Target, an STI1 domain-containing protein from unclassified Candidatus Omnitrophota: MFGPMKDVMSQFQMVQRLMHNENFKAFIAHPKVQALFHDPEFKEVAKTKDFSKIMAHPKFANLTRDPEVASLMAKINPQDLMGK

Starting minibinder: SSGSSLSESLIEALLFIPLFGLLFIIFHLENNKEPSEKFKEAFREFKSSFEKIFEEFEDEEGIKEMKKNFDKLMNRIEAEIDFKIYLSELRKKQ

Predicted complex (target, then binder):
Amino acid sequence: MFGPMKDVMSQFQMVQRLMHNENFKAFIAHPKVQALFHDPEFKEVAKTKDFSKIMAHPKFANLTRDPEVASLMAKINPQDLMGK
Amino acid sequence: SSGSSLSESLIEALLFIPLFGLLFIIFHLENNKEPSEKFKEAFREFKSSFEKIFEEFEDEEGIKEMKKNFDKLMNRIEAEIDFKIYLSELRKKQ
Repeated sequence: MFGPMKDVMSQFQMVQRLMHNENFKAFIAHPKVQALFHDPEFKEVAKTKDFSKIMAHPKFANLTRDPEVASLMAKINPQDLMGK
Repeated sequence: SSGSSLSESLIEALLFIPLFGLLFIIFHLENNKEPSEKFKEAFREFKSSFEKIFEEFEDEEGIKEMKKNFDKLMNRIEAEIDFKIYLSELRKKQ
């Protein structure tokens, strides 16, 4: 019934680490990021639960090209998000 | 047993949290022509962590299909990382 319980708790620790990172929190709080994830058109695409379709959506792709958002993303070390 | 008890907001969190993580991975992959082995290991940890989370909830409606699409995207990103590392190694031989 239970798999490796330490592995499951480790996955939740990964999520907690992401949500605790100050640069990640600043990115999430950015008005343009918030506007995307509350946009009715984008939320309709998100209902597909298809990561490839969501990532291909123009409003998602344009977010990564915004200078303010790109500056925030550049401050985040990918290893900090994933255990480094 | 948890299928009918899983709230819509939890399902949305299971989508948006890894989506946010993917924004960072893709941003750094697109802006780094020579990703390190440490970057690849970080990506593998991200992939493995969310695959296990989705597997934990796979009995919930829609999560099995979400995991399937996630796995497809993870394989494509991993191939891109491997390709960029390969190209970087070729440049070192020139």

The site is a largely helical target surface rich in phenylalanine and methionine. The binder lays helix 1 across it, with helix 2 near target Met14 and Met82 and helix 3 beside the loop carrying target Lys49. All structures and binding effects described here come from computational prediction, not experiment. Residues are the binder's unless assigned to the target, and the parent is the best design so far.

## Mutant 1

Leucine in place of Phe20, with lysine in place of Gly62, is predicted to destabilize the complex severely. No reliable pose emerges. Phe20 normally meets target Phe24, Ile28 and Phe37, a hollow that leucine may underfill, although Lys62 could also repel nearby target Lys49.

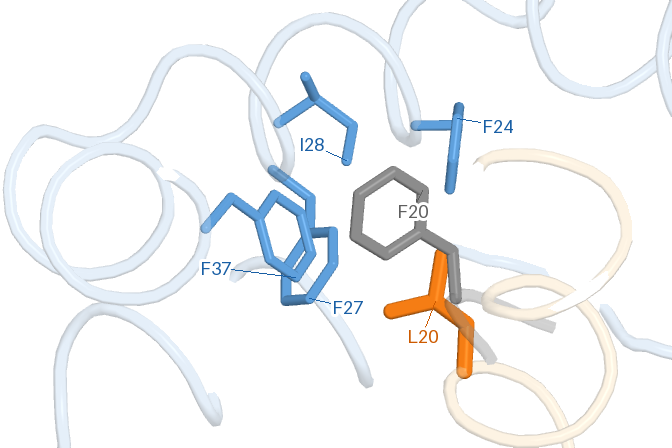
Leucine (orange) replacing Phe20 (gray), with target Phe24, Phe27, Ile28 and Phe37 (blue). The close-ups each come from a single predicted structure, whose polar contacts are dashed; only those that persist from model to model count as bonds in the text.

## Mutant 2

With serine in place of Glu45 and tyrosine in place of Phe50, the design underperforms badly in silico. The original residues lie against target Met14 and Val15, respectively. A shortened side chain or a buried hydroxyl could be responsible, but the placement is too uncertain to tell.

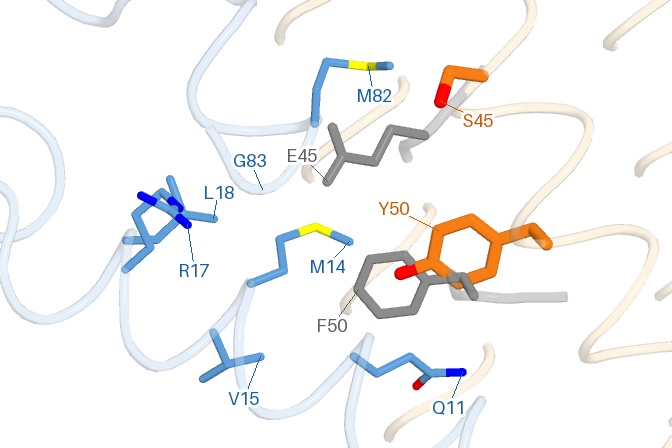
Ser45 and Tyr50 with target Met14, Val15 and Arg17.

## Mutant 3

Lysine in place of Leu19 and glutamine in place of Phe24 are expected to reduce affinity sharply. Leu19 sits among target Phe51, Ile54, Met55 and Phe60, and Phe24 against target Ile76 and Leu81. Polar groups probably suit these oily surroundings poorly, and no credible complex forms.

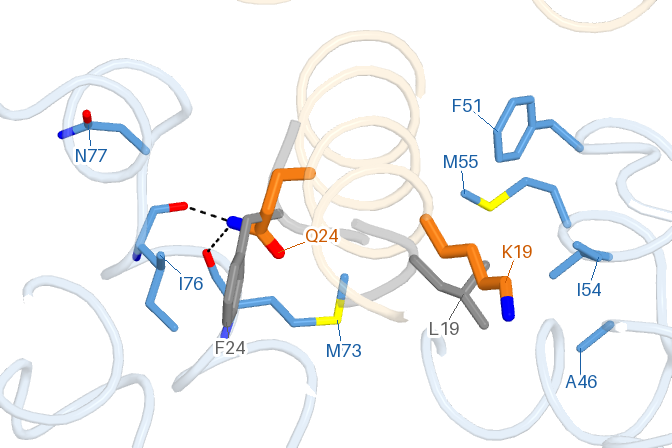
Lys19 and Gln24 with target Phe51, Ile54, Met55 and Ile76.

## Mutant 4

Histidine in place of Ile17, with glycine in place of Glu45, is predicted to impair binding greatly. The binding mode becomes uncertain. Histidine puts a polar ring where isoleucine meets target Val15, while glycine removes the side chain touching target Met14 and may loosen helix 2.

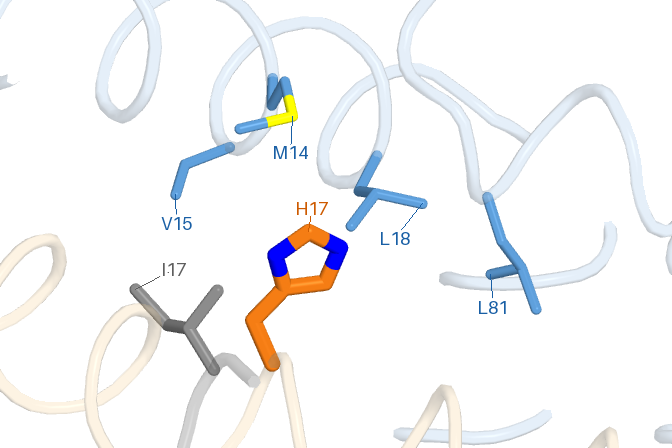
His17 with target Met14, Val15 and Leu18.

## Mutant 5

Lysine in place of Ala42 and tyrosine in place of Lys52 are predicted to diminish binding drastically. Ala42 rests on target Met82, whereas Lys52 has no lasting partner. Crowding at position 42 is plausible, but there is no dependable pose to confirm it.

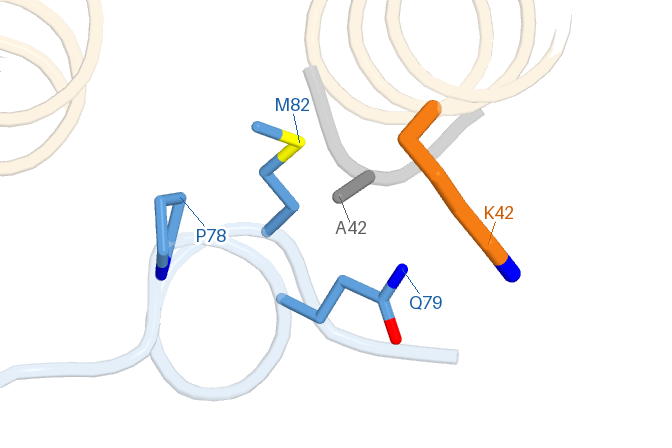
Lys42 with target Pro78, Gln79 and Met82.

## Mutant 6

Phenylalanine in place of Leu15, with alanine in place of Pro18, is predicted to stabilize the complex. Position 15 keeps target Phe51 and Ile54 and trades target Ala46 for Lys49. Ala18, like proline, touches target Phe51, and Leu14 gains target Phe12 and Val15. The ring may cover its patch more fully, and alanine restores a backbone amide hydrogen that could steady helix 1. Both mutations carry forward.

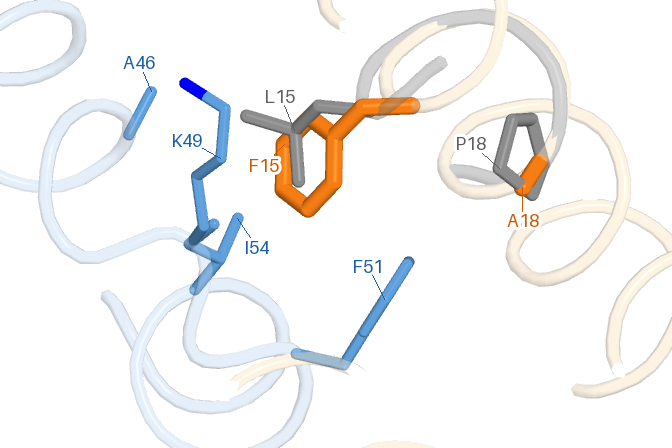
Phe15 and Ala18 with target Ala46, Lys49, Phe51 and Ile54.

## Mutant 7

Histidine in place of Phe24 and tyrosine in place of Phe27 yield a mutant that underperforms heavily in silico. His24 hydrogen-bonds to the backbone of target Met73 and Ile76 but leaves target Phe24 and Phe27, while Tyr27 loses target Thr64. The new bonds apparently cannot repay the lost nonpolar packing.

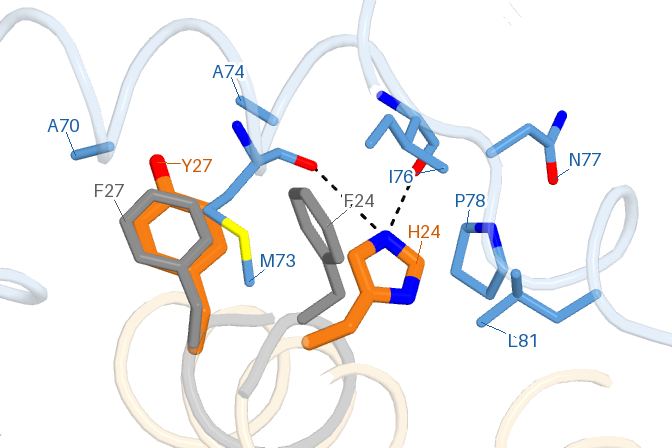
His24 and Tyr27 with target Ala70, Met73, Ala74 and Ile76.

## Mutant 8

Isoleucine in place of Lys38 and asparagine in place of Leu73 are expected to enhance affinity. Ile38 retains lysine's contact with target Gln79. Asn73 keeps target Phe51, adds target Met55 and hydrogen-bonds to target Ser52, suggesting that this edge accommodates a polar group. The pair joins the parent, though their contributions cannot be separated.

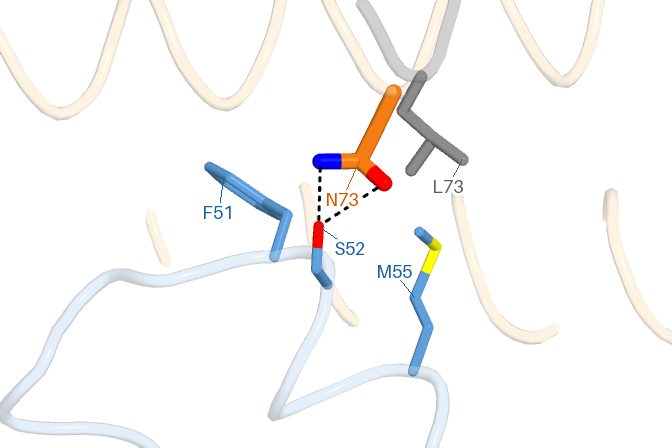
Asn73 with target Phe51, Ser52 and Met55.

## Mutant 9

Glutamate in place of Gly62, with methionine in place of Ile63, is predicted to impair binding. Glu62 creates a salt bridge to target Lys49, and position 63 remains without a steady partner. Small packing losses along helix 1, including Leu19 with target Phe37, may outweigh the new charge pair.

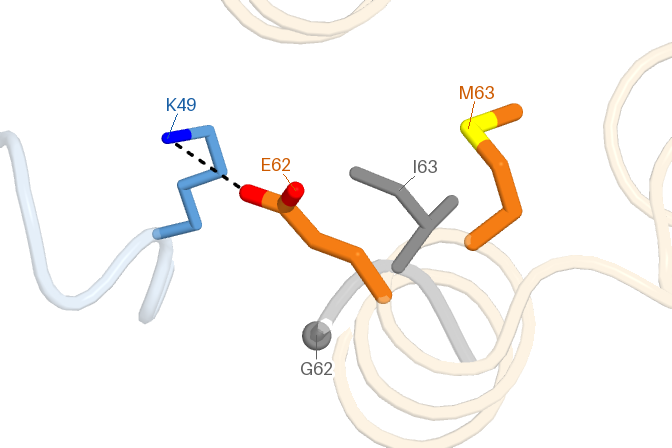
Glu62 and Met63 with target Lys49.

## Mutant 10

Asparagine in place of Leu14 and glycine in place of Glu45 are predicted to destabilize the complex greatly. In the parent, Leu14 covers target Val15, and Glu45 touches target Met14 and Met82 while pairing with target Arg17. Stripping both side chains away may explain why no convincing arrangement is found.

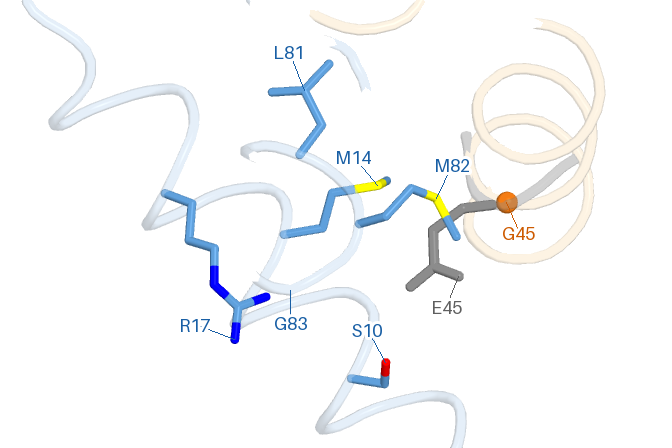
Gly45 with target Met14, Arg17 and Met82.

## Mutant 11

A steep drop in affinity is expected with glutamate in place of Phe15 and glutamine in place of Asn73. Glu15 forms a salt bridge with target Lys49 but abandons target Phe51 and Ile54. Gln73 preserves the hydrogen bond to target Ser52 while losing target Met55. The missing aromatic packing seems the likelier cause.

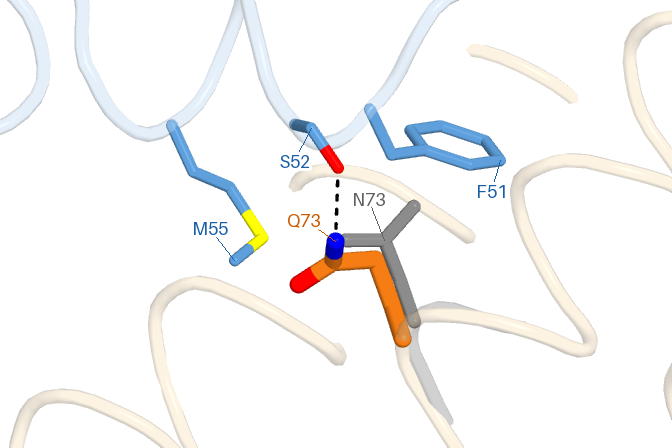
Gln73 with target Phe51, Ser52 and Met55.

## Mutant 12

Tyrosine in place of Phe15, with phenylalanine in place of Asn69, is predicted to diminish binding severely. The binder cannot be placed reliably. Tyrosine adds a hydroxyl near target Phe51 and Ile54, and phenylalanine cannot reproduce the side-chain hydrogen bonds of Asn69 to target Asp50 and the target Phe51 backbone. Either could matter.

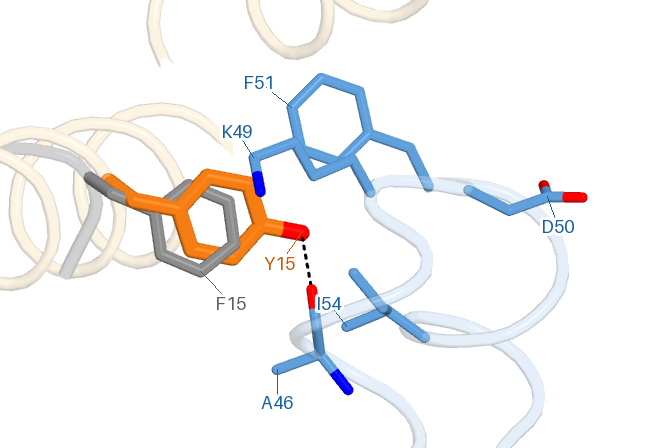
Tyr15 with target Lys49, Asp50, Phe51 and Ile54.

## Mutant 13

The design with methionine in place of Glu45 and glutamate in place of Lys52 underperforms by a wide margin in silico. Met45 keeps target Met82 but loses target Met14 and the salt bridge to target Arg17. Glu52 hydrogen-bonds to target Gln11 yet approaches target Asp7, so both mutations probably worsen the charge match.

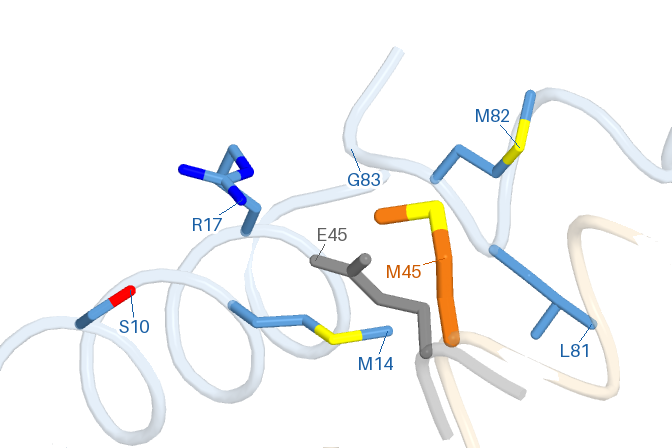
Met45 with target Met14, Arg17 and Met82.

## Mutant 14

Glycine in place of Phe15 and tyrosine in place of Ile77 are expected to reduce affinity substantially. Where the ring spans target Lys49, Phe51 and Ile54, glycine only grazes target Phe51. Tyr77, like isoleucine, scarcely reaches target Met55, so the vacancy at position 15 is the more probable explanation.

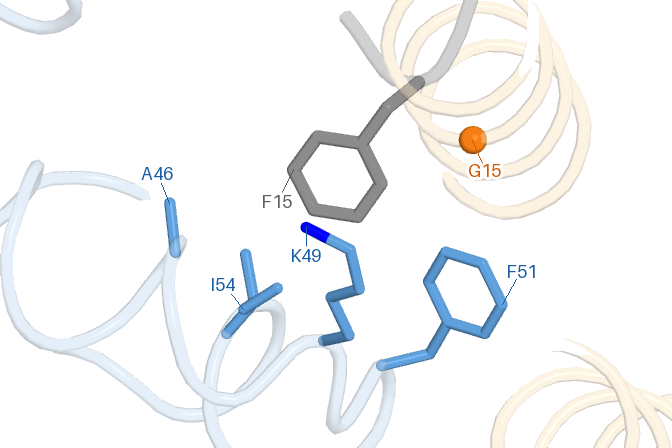
Gly15 with target Lys49, Phe51 and Ile54.

## Mutant 15

Tryptophan in place of Phe20, with valine in place of Ile77, is predicted to diminish binding. Trp20 retains target Phe24, Phe27, Ile28 and Phe37 but loses target Val33, and Val77 drops a marginal contact with target Met55. The larger ring may fit less snugly than phenylalanine.

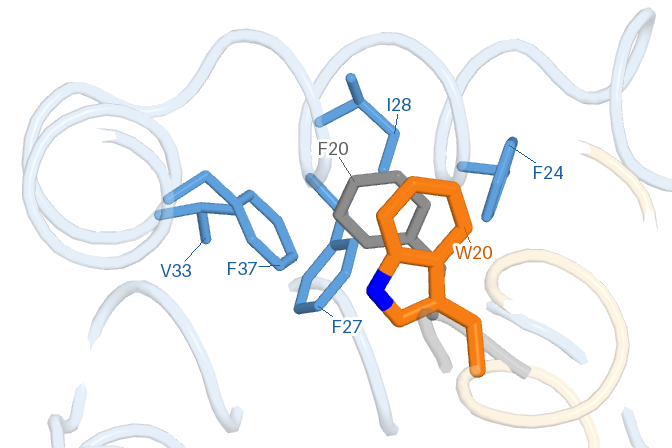
Trp20 with target Phe24, Phe27, Ile28, Val33 and Phe37.

## Mutant 16

Phenylalanine in place of Leu23 and isoleucine in place of Met66 are predicted to impair binding markedly. Phe23 gives up target Phe37 and gains target Thr64, Val69 and Met73. Ile66 keeps target Lys49, but both it and Asn73 lose target Phe51. The bulkier ring may shift the helices, or isoleucine may lack methionine's reach.

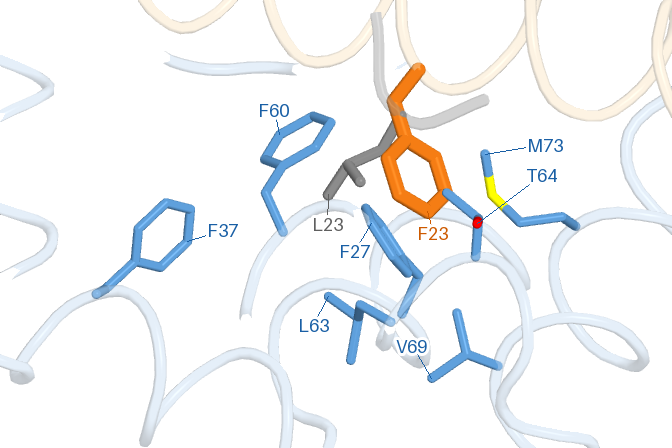
Phe23 with target Phe27, Phe37, Phe60, Leu63 and Met73.

## Mutant 17

Tyrosine in place of Ser49, with phenylalanine in place of Asn69, is predicted to destabilize the complex profoundly. No trustworthy pose results. Tyrosine may crowd target Gln11 and Met14, which serine touches, and the hydrogen bonds from Asn69 to the target are again sacrificed.

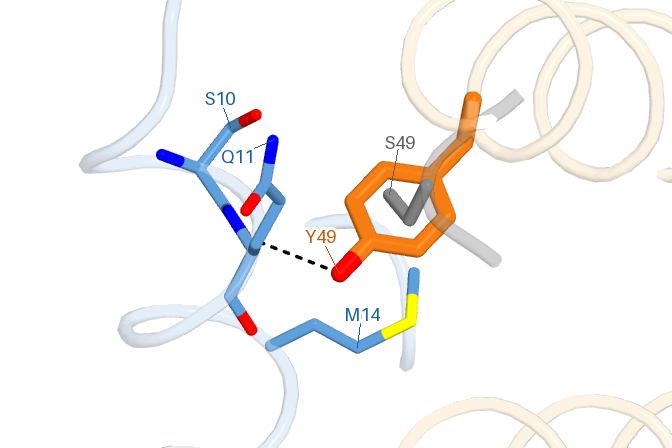
Tyr49 with target Ser10, Gln11 and Met14.

## Mutant 18

Isoleucine in place of Phe24 and tyrosine in place of Asn73 are predicted to boost binding. Ile24 keeps target Ile76 and exchanges target Pro78 and Leu81 for target Phe24, Phe27 and Met73, perhaps seating more deeply. Tyr73 still touches target Phe51, Ser52 and Met55 without the hydrogen bond, which therefore appears dispensable. Both mutations are retained.

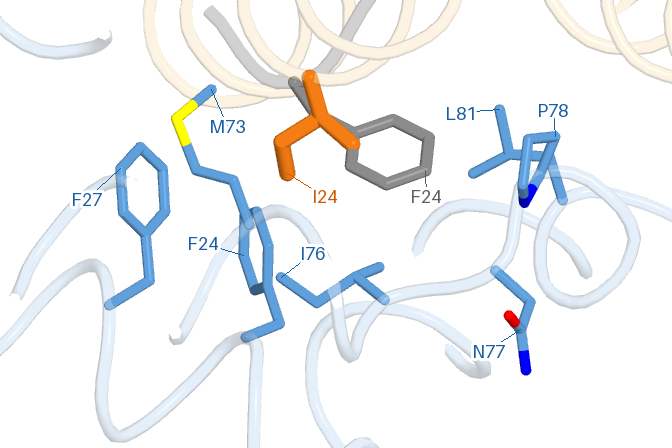
Ile24 with target Phe24, Phe27, Met73 and Ile76.

## Mutant 19

Glycine in place of Ser49, with glutamate in place of Gly62, leaves predicted binding essentially unchanged. Gly49 nearly loses touch with target Met14, while Glu62 forms a salt bridge with target Lys49. The effects may be small or may cancel, and the parent stands.

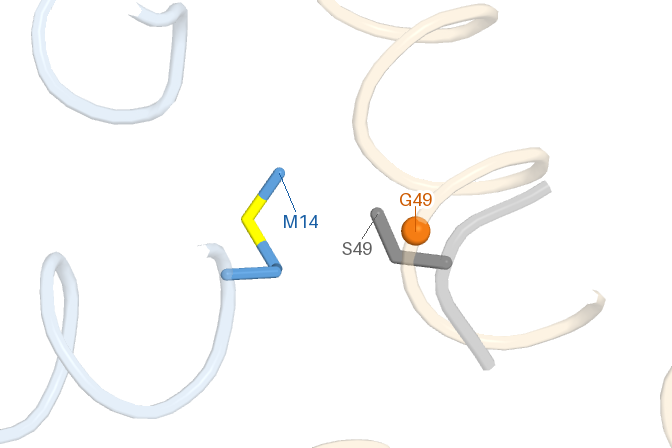
Gly49 with target Met14.

## The resulting design

Mutant 18 is the best overall and far outperforms the start in silico, with a confidently modelled interface. It carries Phe15, Ala18, Ile24, Ile38 and Tyr73.

Final sequence: SSGSSLSESLIEALFFIALFGLLIIIFHLENNKEPSEIFKEAFREFKSSFEKIFEEFEDEEGIKEMKKNFDKYMNRIEAEIDFKIYLSELRKKQ

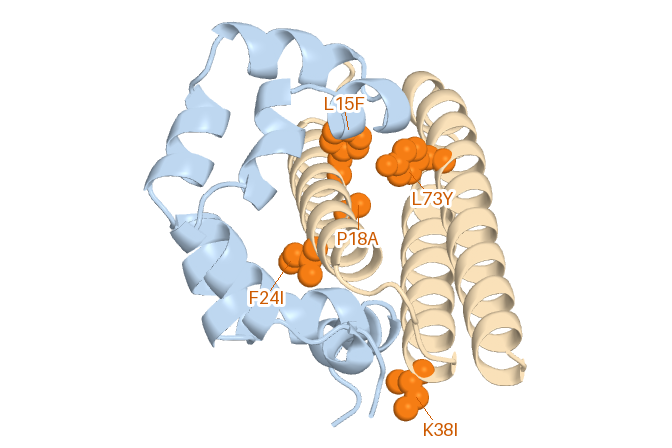
The final complex, with the target pale blue, the binder pale orange and side chains that differ from the start as orange spheres.

The predictions favor a continuous hydrophobic face on helix 1, although paired mutations make each preference an inference. Phe15, Ala18 and Leu19 gather around target Phe51, supported by Phe54, Phe70 and Tyr73 from the other helices. Phenylalanine suits position 20, against target Phe27, Ile28 and Phe37. Leu23, Ile24 and Phe27 surround target Met73, while Leu14 and Phe50 cover target Val15.

At the margins, the models favor an acid at position 45 facing target Arg17, small residues at 42 and 49, and no phenylalanine at 69. They disfavor polar groups or cavities on the hydrophobic face, and extra bulk at 20 or 23. A new salt bridge to target Lys49 brings no net predicted gain in any mutant tested and appears a poor exchange for packing against target Phe51.